The surface this binder covers on bacterial enoyl-[acyl-carrier-protein] reductase (NADH) is largely hydrophobic: a strand with its backbone free to pair, a loop carrying a phenylalanine, and the face of a nearby helix. All structures and outcomes here are computed rather than measured, so real binding may differ.

The target sequence: MLLKNKRILISGVANKYSIAAGIAKSMHREGAELAFTYQNERLLKNLSVIAKELGSDVLIQCDVSDDQSIKDSFAELSKSGISLMVLFIP

The starting design, a 63-residue minibinder: SSLADYFVEITPGDLGALVEGGKSRELMDLVLEAHEPAPSEAAMRAAVRRFRRRLAALKASVQ

The two are predicted to dock like this:
């Protein structure tokens, strides 16, 4: 499994049809432990269902308009040993 | 092509160094810019190279 022992944060999952949801499924299949970020509560219901299907209960709110929220989120990821994966879409 | 062709990993150590160096906003701005879809494969690969260069500059700035 290519991503075994990797802990990875996924952003951009709005629902099961999101490109990010398909990528998260592939990473889970390759052995990654996943955490998910969301910006607001209206996304949380769909995200929690997808995260549970991929074996994760780690859901992190990050307000990208708030410098302290960004700092706290990155600091928590660092302390928890979680890599940030930056996705590029052609 | 593998998943690795479409991702840049920022390790926990690099995250920690950037946070401690006060670069959290700058990193988020790079990440948000990277989330914009590219118009072609060539544009995507150029965006990946630009991101890696700018990330390296941020990392150097906190050493």
């Amino acid at each position: 499994m290519l991503l075994k022992n990797k802990r990875i944060l996924i952003s951009g999952v709005a629902n099961k049809y999101s490109i990010a949801a398909g990528i998260a499924k592939s990473m889970h299949r390759e052995g990654a432990e996943l955490a998910f970020t969301y910006q607001n509560e209206r996304l949380l219901k769909n995200l929690s269902v997808i995260a549970k299907e991929l074996g994760s209960d780690v859901l992190i709110q990050c307000d990208v308009s708030d410098d302290q929220s960004i700092k706290d989120s990155f600091a928590e990821l660092s302390k928890s040993g979680i890599s940030l994966m930056v996705l590029f879409i052609p | 092509s593998s998943l690795a062709d479409y991702f840049v990993e920022i390790t926990p150590g690099d995250l920690g160094a950037l946070v401690e160096g006060g670069k959290s906003r700058e990193l988020m701005d790079l990440v948000l810019e990277a989330h914009e879809p590219a118009p072609s494969e060539a544009a995507m690969r150029a965006a990946v190279r630009r991101f890696r260069r700018r990330l390296a500059a941020l990392k150097a700035s906190v050493q």

At the start, binder residues 6 to 10 paired with the target's backbone from Leu84 to Phe88. The binder's first two helices gathered around the target's Phe74, and its third rested on the target's Phe88.

The first variant, Met28Glu+Phe51Met, was predicted to be strongly affinity-lowering. The binder's Met28 had nestled against the target's Val64, Ile70 and Phe74, and its Phe51 against target Val86 and Phe88. No reliable bound arrangement emerged afterwards. Burying a charge or losing the aromatic ring could each have been responsible.

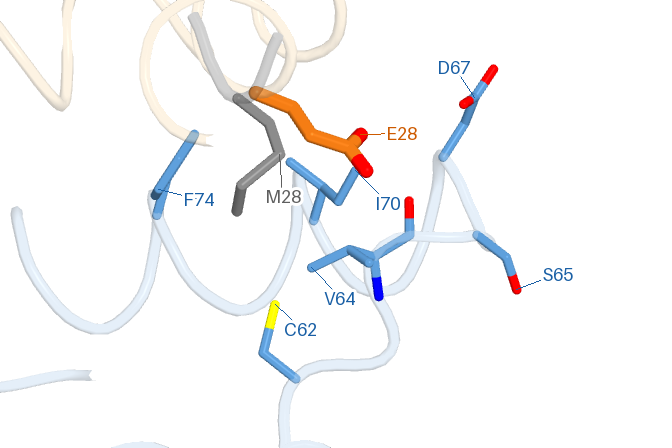
Met28Glu overlaid on the earlier pose, with the old side chain gray, the new one orange, and target residues including Val64, Ile70 and Phe74 blue. Only one of the repeated predictions is pictured each time, with dashes for its possible hydrogen bonds; some don't hold up in repeat predictions, and the text doesn't count them.

Modelled binding by Leu27Met+Glu41Gly resembled that of the starting design, which stayed in place. Methionine kept leucine's hydrophobic contact with the target's Phe74, and the binder's Glu41 had only grazed target Pro90, so there was probably little to lose.

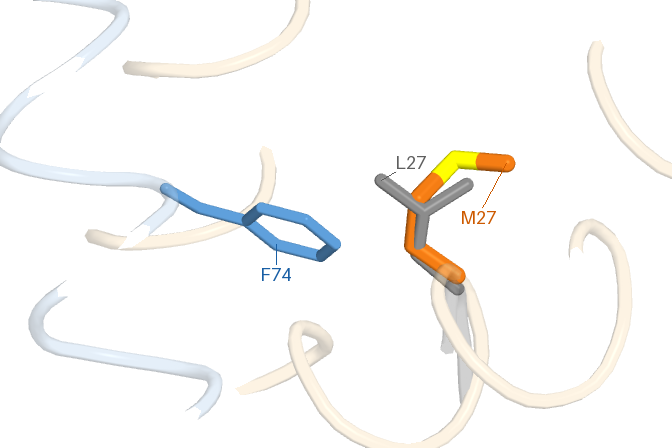
Leu27Met beside the target's Phe74.

Under Tyr6Val+Ser40Asp, the interface was expected to become neither stronger nor weaker, and neither loop swap was kept. Valine preserved the hydrogen bond to the target's Phe88, which uses only backbone atoms, and leaned on target Leu87. Binder position 40 lost just a faint touch on target Pro90.

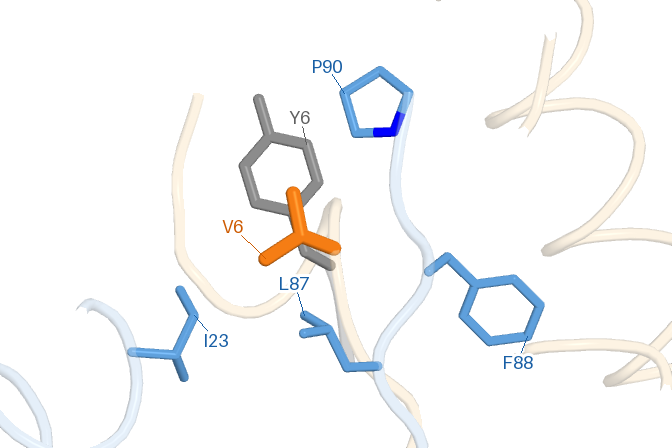
Tyr6Val near the target's Leu87, Phe88 and Pro90.

Set against the starting design, His35Gln+Val48Lys had superior predicted binding and became the best design so far. In the binder's second helix, histidine had hardly reached the target, whereas glutamine hydrogen-bonded to target Ser11 and Gln39. Its flexible amide plausibly suited this polar patch. The binder's Lys48 lay against target Phe88 as valine had, and either swap may have contributed.

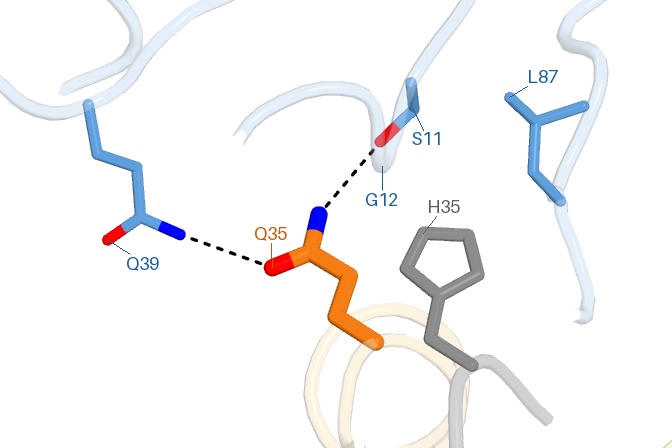
His35Gln with the target's Ser11, Gly12 and Gln39.

The predicted affinity of Pro12Leu+Arg25Ile sank below that of the best design so far. Leucine, in the first helix, lost proline's backbone hydrogen bond to the target's Ser78. Isoleucine still touched target Asp67 but could not reproduce arginine's salt bridge to it, or its hydrogen bond to the backbone of target Val64. Those polar links were probably missed.

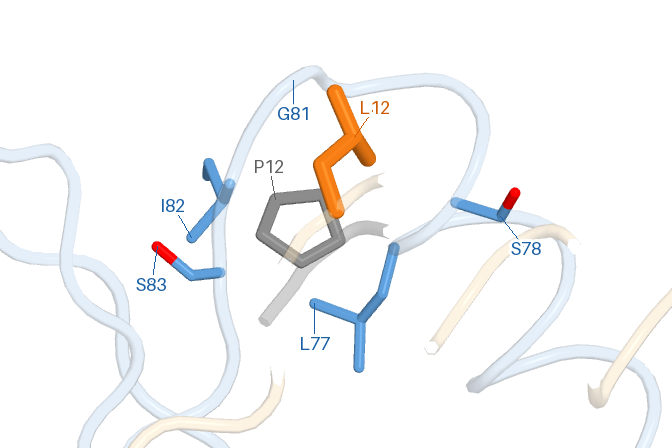
Pro12Leu near the target's Ser78, Gly81 and Ile82.

Gly16Ala+Val31Ile seemed favorable to modelled binding, and both swaps joined the best design so far. Isoleucine, one carbon larger than valine, kept the second helix's contact with target Val86 and also reached target Leu9, perhaps filling spare hydrophobic space. Alanine lost glycine's backbone hydrogen bond to target Ser78, although it generally stabilizes helices better.

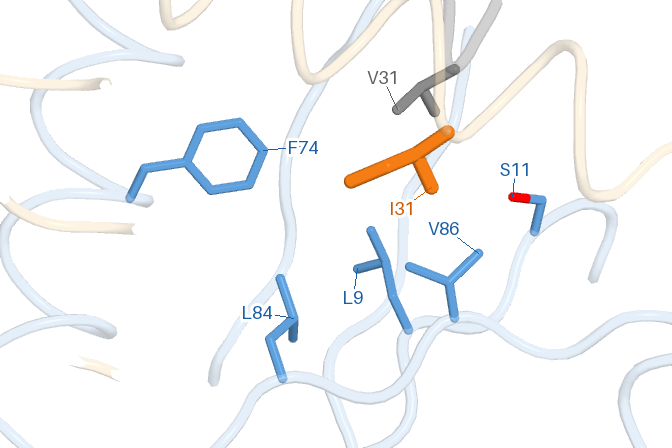
Val31Ile with the target's Leu9 and Val86.

Tyr6Leu+Ala47Val came out as sharply affinity-lowering in the prediction. Leucine retained the backbone bond to the target's Phe88 but lost tyrosine's contact with target Pro90. Valine still met Phe88 from the binder's third helix, where its branched side chain may have fitted less comfortably than alanine.

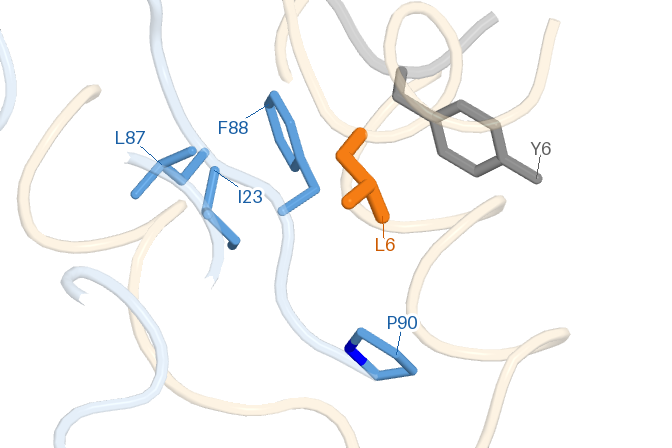
Tyr6Leu near the target's Phe88 and Pro90.

Computed binding by Ile10Tyr+Ser40Arg trailed far behind the best design so far. Tyrosine maintained strand pairing with the target's Leu84, but its side chain lay against that residue instead of target Val86, suggesting a poor fit for the bulky ring. The new loop arginine found no lasting partner.

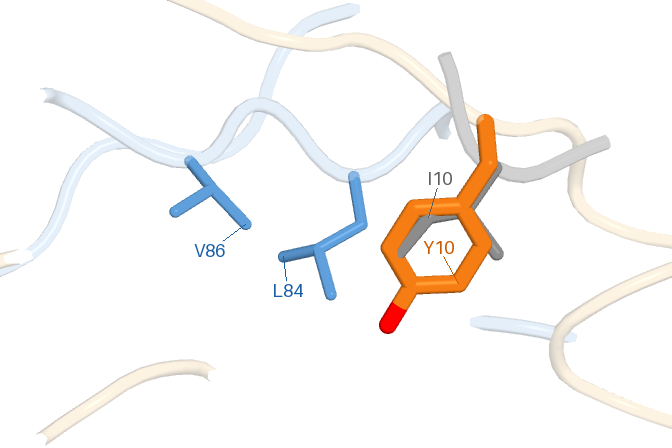
Ile10Tyr beside the target's Leu84 and Val86.

With Phe7Asp+Met44His, the interface was expected to become much weaker. The binder's Phe7 had sat among the target's Leu3, Ile8, Met85 and Leu87, an oily cluster with little to offer a small charged group, and aspartate made no stable contact. The neighboring backbone bond to target Phe88 also disappeared, while histidine lost methionine's contact with target Pro90.

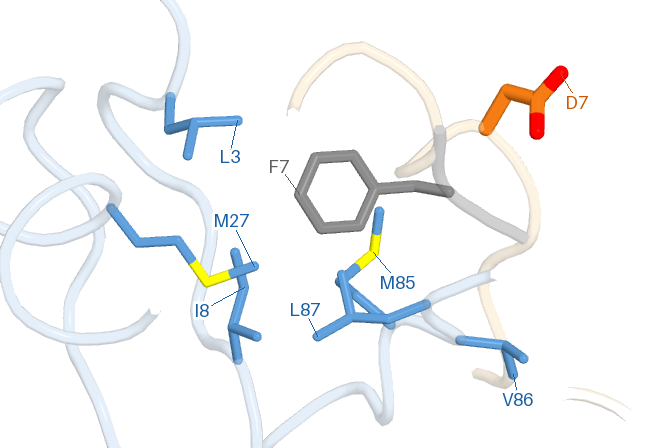
Phe7Asp with the target's Leu3, Ile8, Met85 and Leu87.

Compared with the best design so far, Tyr6Phe+Met44Ala showed greatly inferior predicted binding. Phenylalanine preserved tyrosine's contacts, whereas alanine touched target Pro90 but no longer reached target Phe88. Shortening this third-helix side chain is a plausible cause, though the missing tyrosine hydroxyl cannot be excluded.

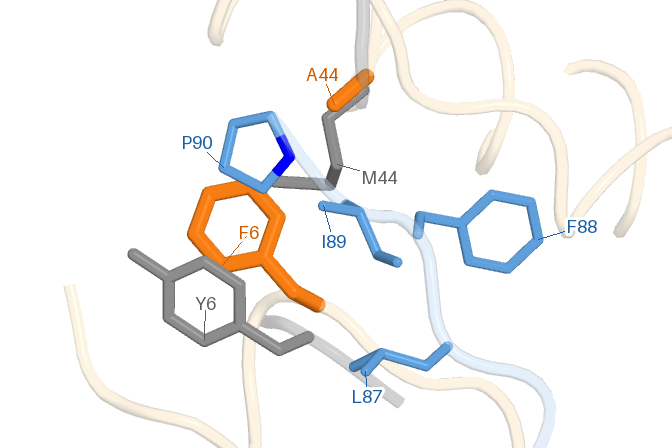
Tyr6Phe+Met44Ala around the target's Phe88, Ile89 and Pro90.

The computed affinity of Leu3Gln+Leu32Glu fell far below that of the best design so far. Binder position 3 moved from the target's Leu2 and Leu3 to its Ser26, and position 32 from the target's Thr37 and Cys62 to its Val64. Replacing two leucines with polar side chains probably sacrificed hydrophobic burial.

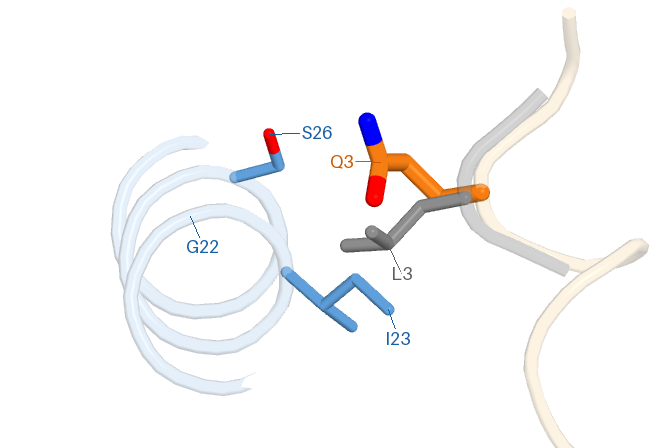
Leu3Gln near the target's Gly22, Ile23 and Ser26, with the old binder overlaid on the new pose.

Tyr6Glu+Lys48Ile appeared highly unfavorable to predicted binding. Glutamate kept the backbone bond to target Phe88 but gave up target Pro90, while isoleucine stayed against Phe88. The binder's Met28 also lost the target's Thr37 and Ile60, so the disturbance may have spread beyond the swapped sites.

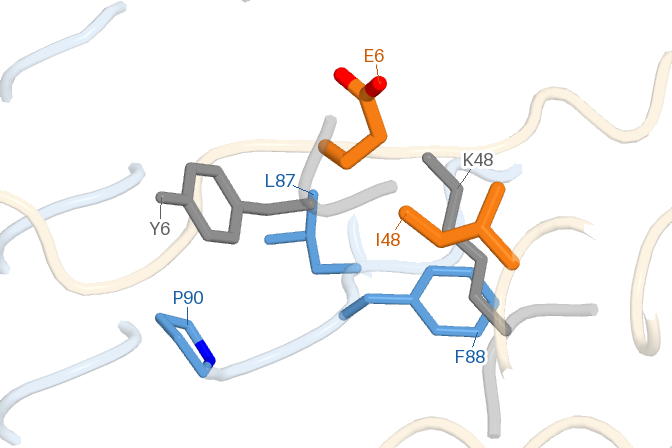
Tyr6Glu+Lys48Ile around the target's Leu87, Phe88 and Pro90.

Ile31Val+Gln35Glu was predicted to be affinity-lowering. Returning to valine removed the contact with target Leu9. Glutamate bonded to target Gln39 but lost glutamine's hydrogen bonds, which by then went to the target's Ser11 and Leu9 backbone. Unlike an amide, a carboxylate cannot donate a hydrogen bond, which may have mattered here.

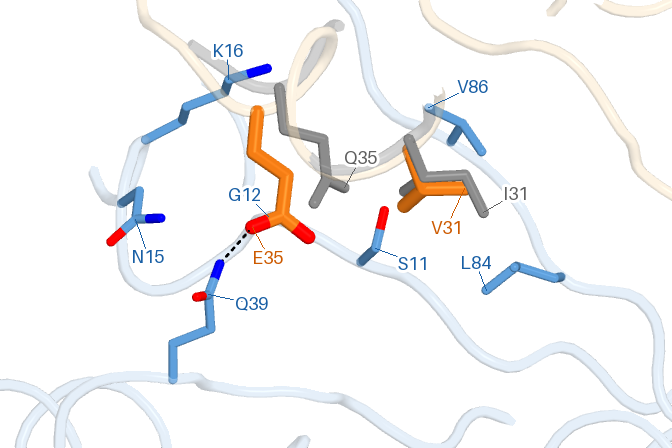
Ile31Val+Gln35Glu near the target's Ser11, Gln39 and Val86, with the old binder overlaid on the new pose.

Modelled binding by Gln35Asp+Lys48Val lagged far behind the best design so far. Aspartate, charged and shorter than glutamine, lost the bonds to target Leu9 and Ser11 and found no replacement, perhaps for lack of reach. Valine still touched target Phe88.

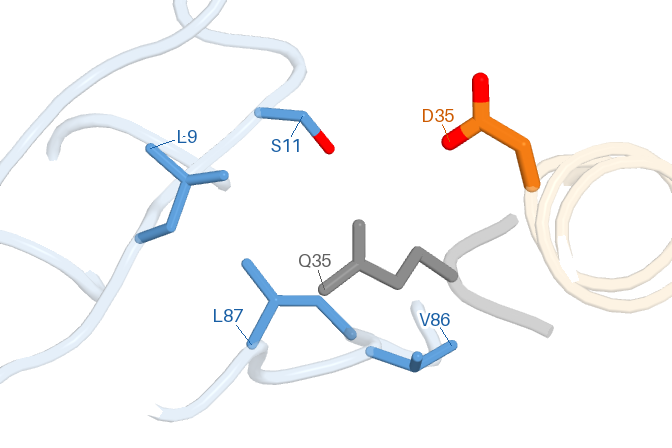
Gln35Asp near the target's Leu9 and Ser11.

Under Met28Phe+Lys48Val, the interface was expected to weaken. Both new side chains touched the same target residues as their predecessors, which explains little. Elsewhere, the binder's Arg25 lost a hydrogen bond to the backbone of target Cys62 and its Ile31 lost target Leu9, possibly because the rigid ring nudged the second helix.

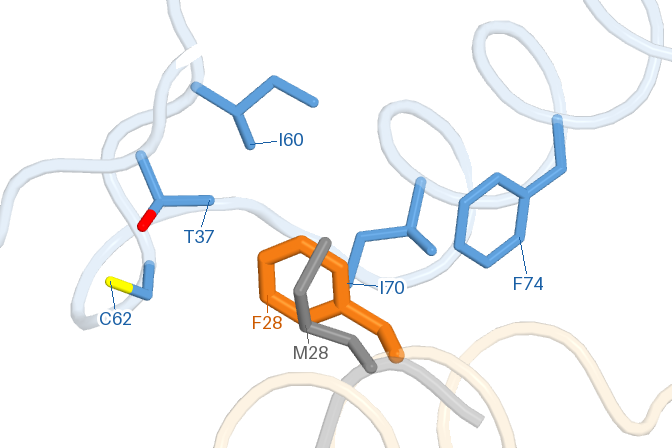
Met28Phe among the target's Thr37, Ile60, Cys62, Ile70 and Phe74.

Next to the best design so far, Leu3Pro+Phe51Tyr had much poorer computed binding. Proline only brushed the target where leucine had rested on target Leu2 and Leu3. Tyrosine retained contact with target Val86 and Phe88, though its hydroxyl may have been costly in such nonpolar surroundings.

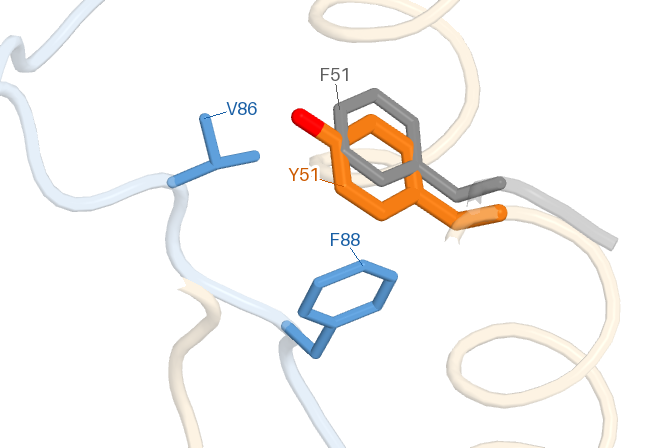
Phe51Tyr beside the target's Val86 and Phe88.

The predicted affinity of Asp29Asn+Met44Arg stayed level with the best design so far, and the swaps were not adopted. Binder position 29 had no regular target contact in either form. Arginine lay along the target's Phe88, Ile89 and Pro90, its long carbon chain apparently standing in for methionine.

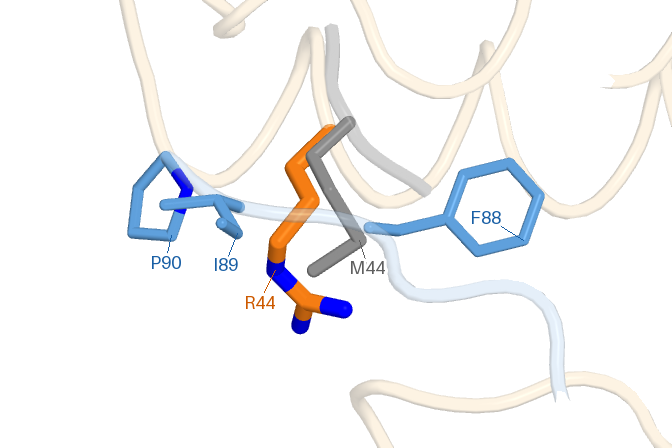
Met44Arg alongside the target's Phe88, Ile89 and Pro90.

The best design overall carried Gly16Ala+Val31Ile+His35Gln+Val48Lys. It was predicted to bind far better than the start, with a confidently modelled interface.

Its sequence: SSLADYFVEITPGDLAALVEGGKSRELMDLILEAQEPAPSEAAMRAAKRRFRRRLAALKASVQ

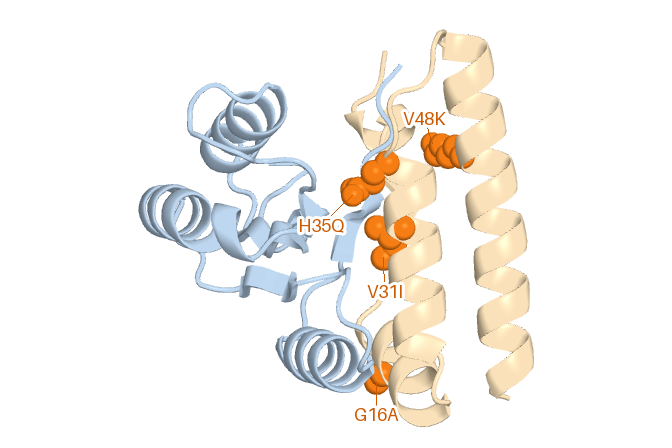
The whole final complex, with the target pale blue, the binder pale orange and side chains that differ from the start as orange spheres.

For this target, the predictions favor a binder that pairs its backbone with the target's Leu84, Val86 and Phe88 and surrounds that pairing with well-fitted hydrophobic side chains. On the binder, these include Leu3 in the opening loop, Phe7 and Ile10 on the strand, Met28, Ile31 and Leu32 on the second helix, and Ala47 and Phe51 on the third. Position 44 appears to need length, from methionine or arginine. The favored polar contacts come from a neutral amide at 35, facing target Ser11, and arginine at 25, facing target Asp67.

Because swaps came in pairs, these individual preferences remain inferences. Binder Ala16 and Lys48 arrived in improved variants and are reasonable to keep, as is Tyr6, although valine was tolerated there in the starting design. The predictions argue against acidic residues at binder positions 7, 28, 32 and 35, bulky rings at 10 and 28, and a very short side chain at 44.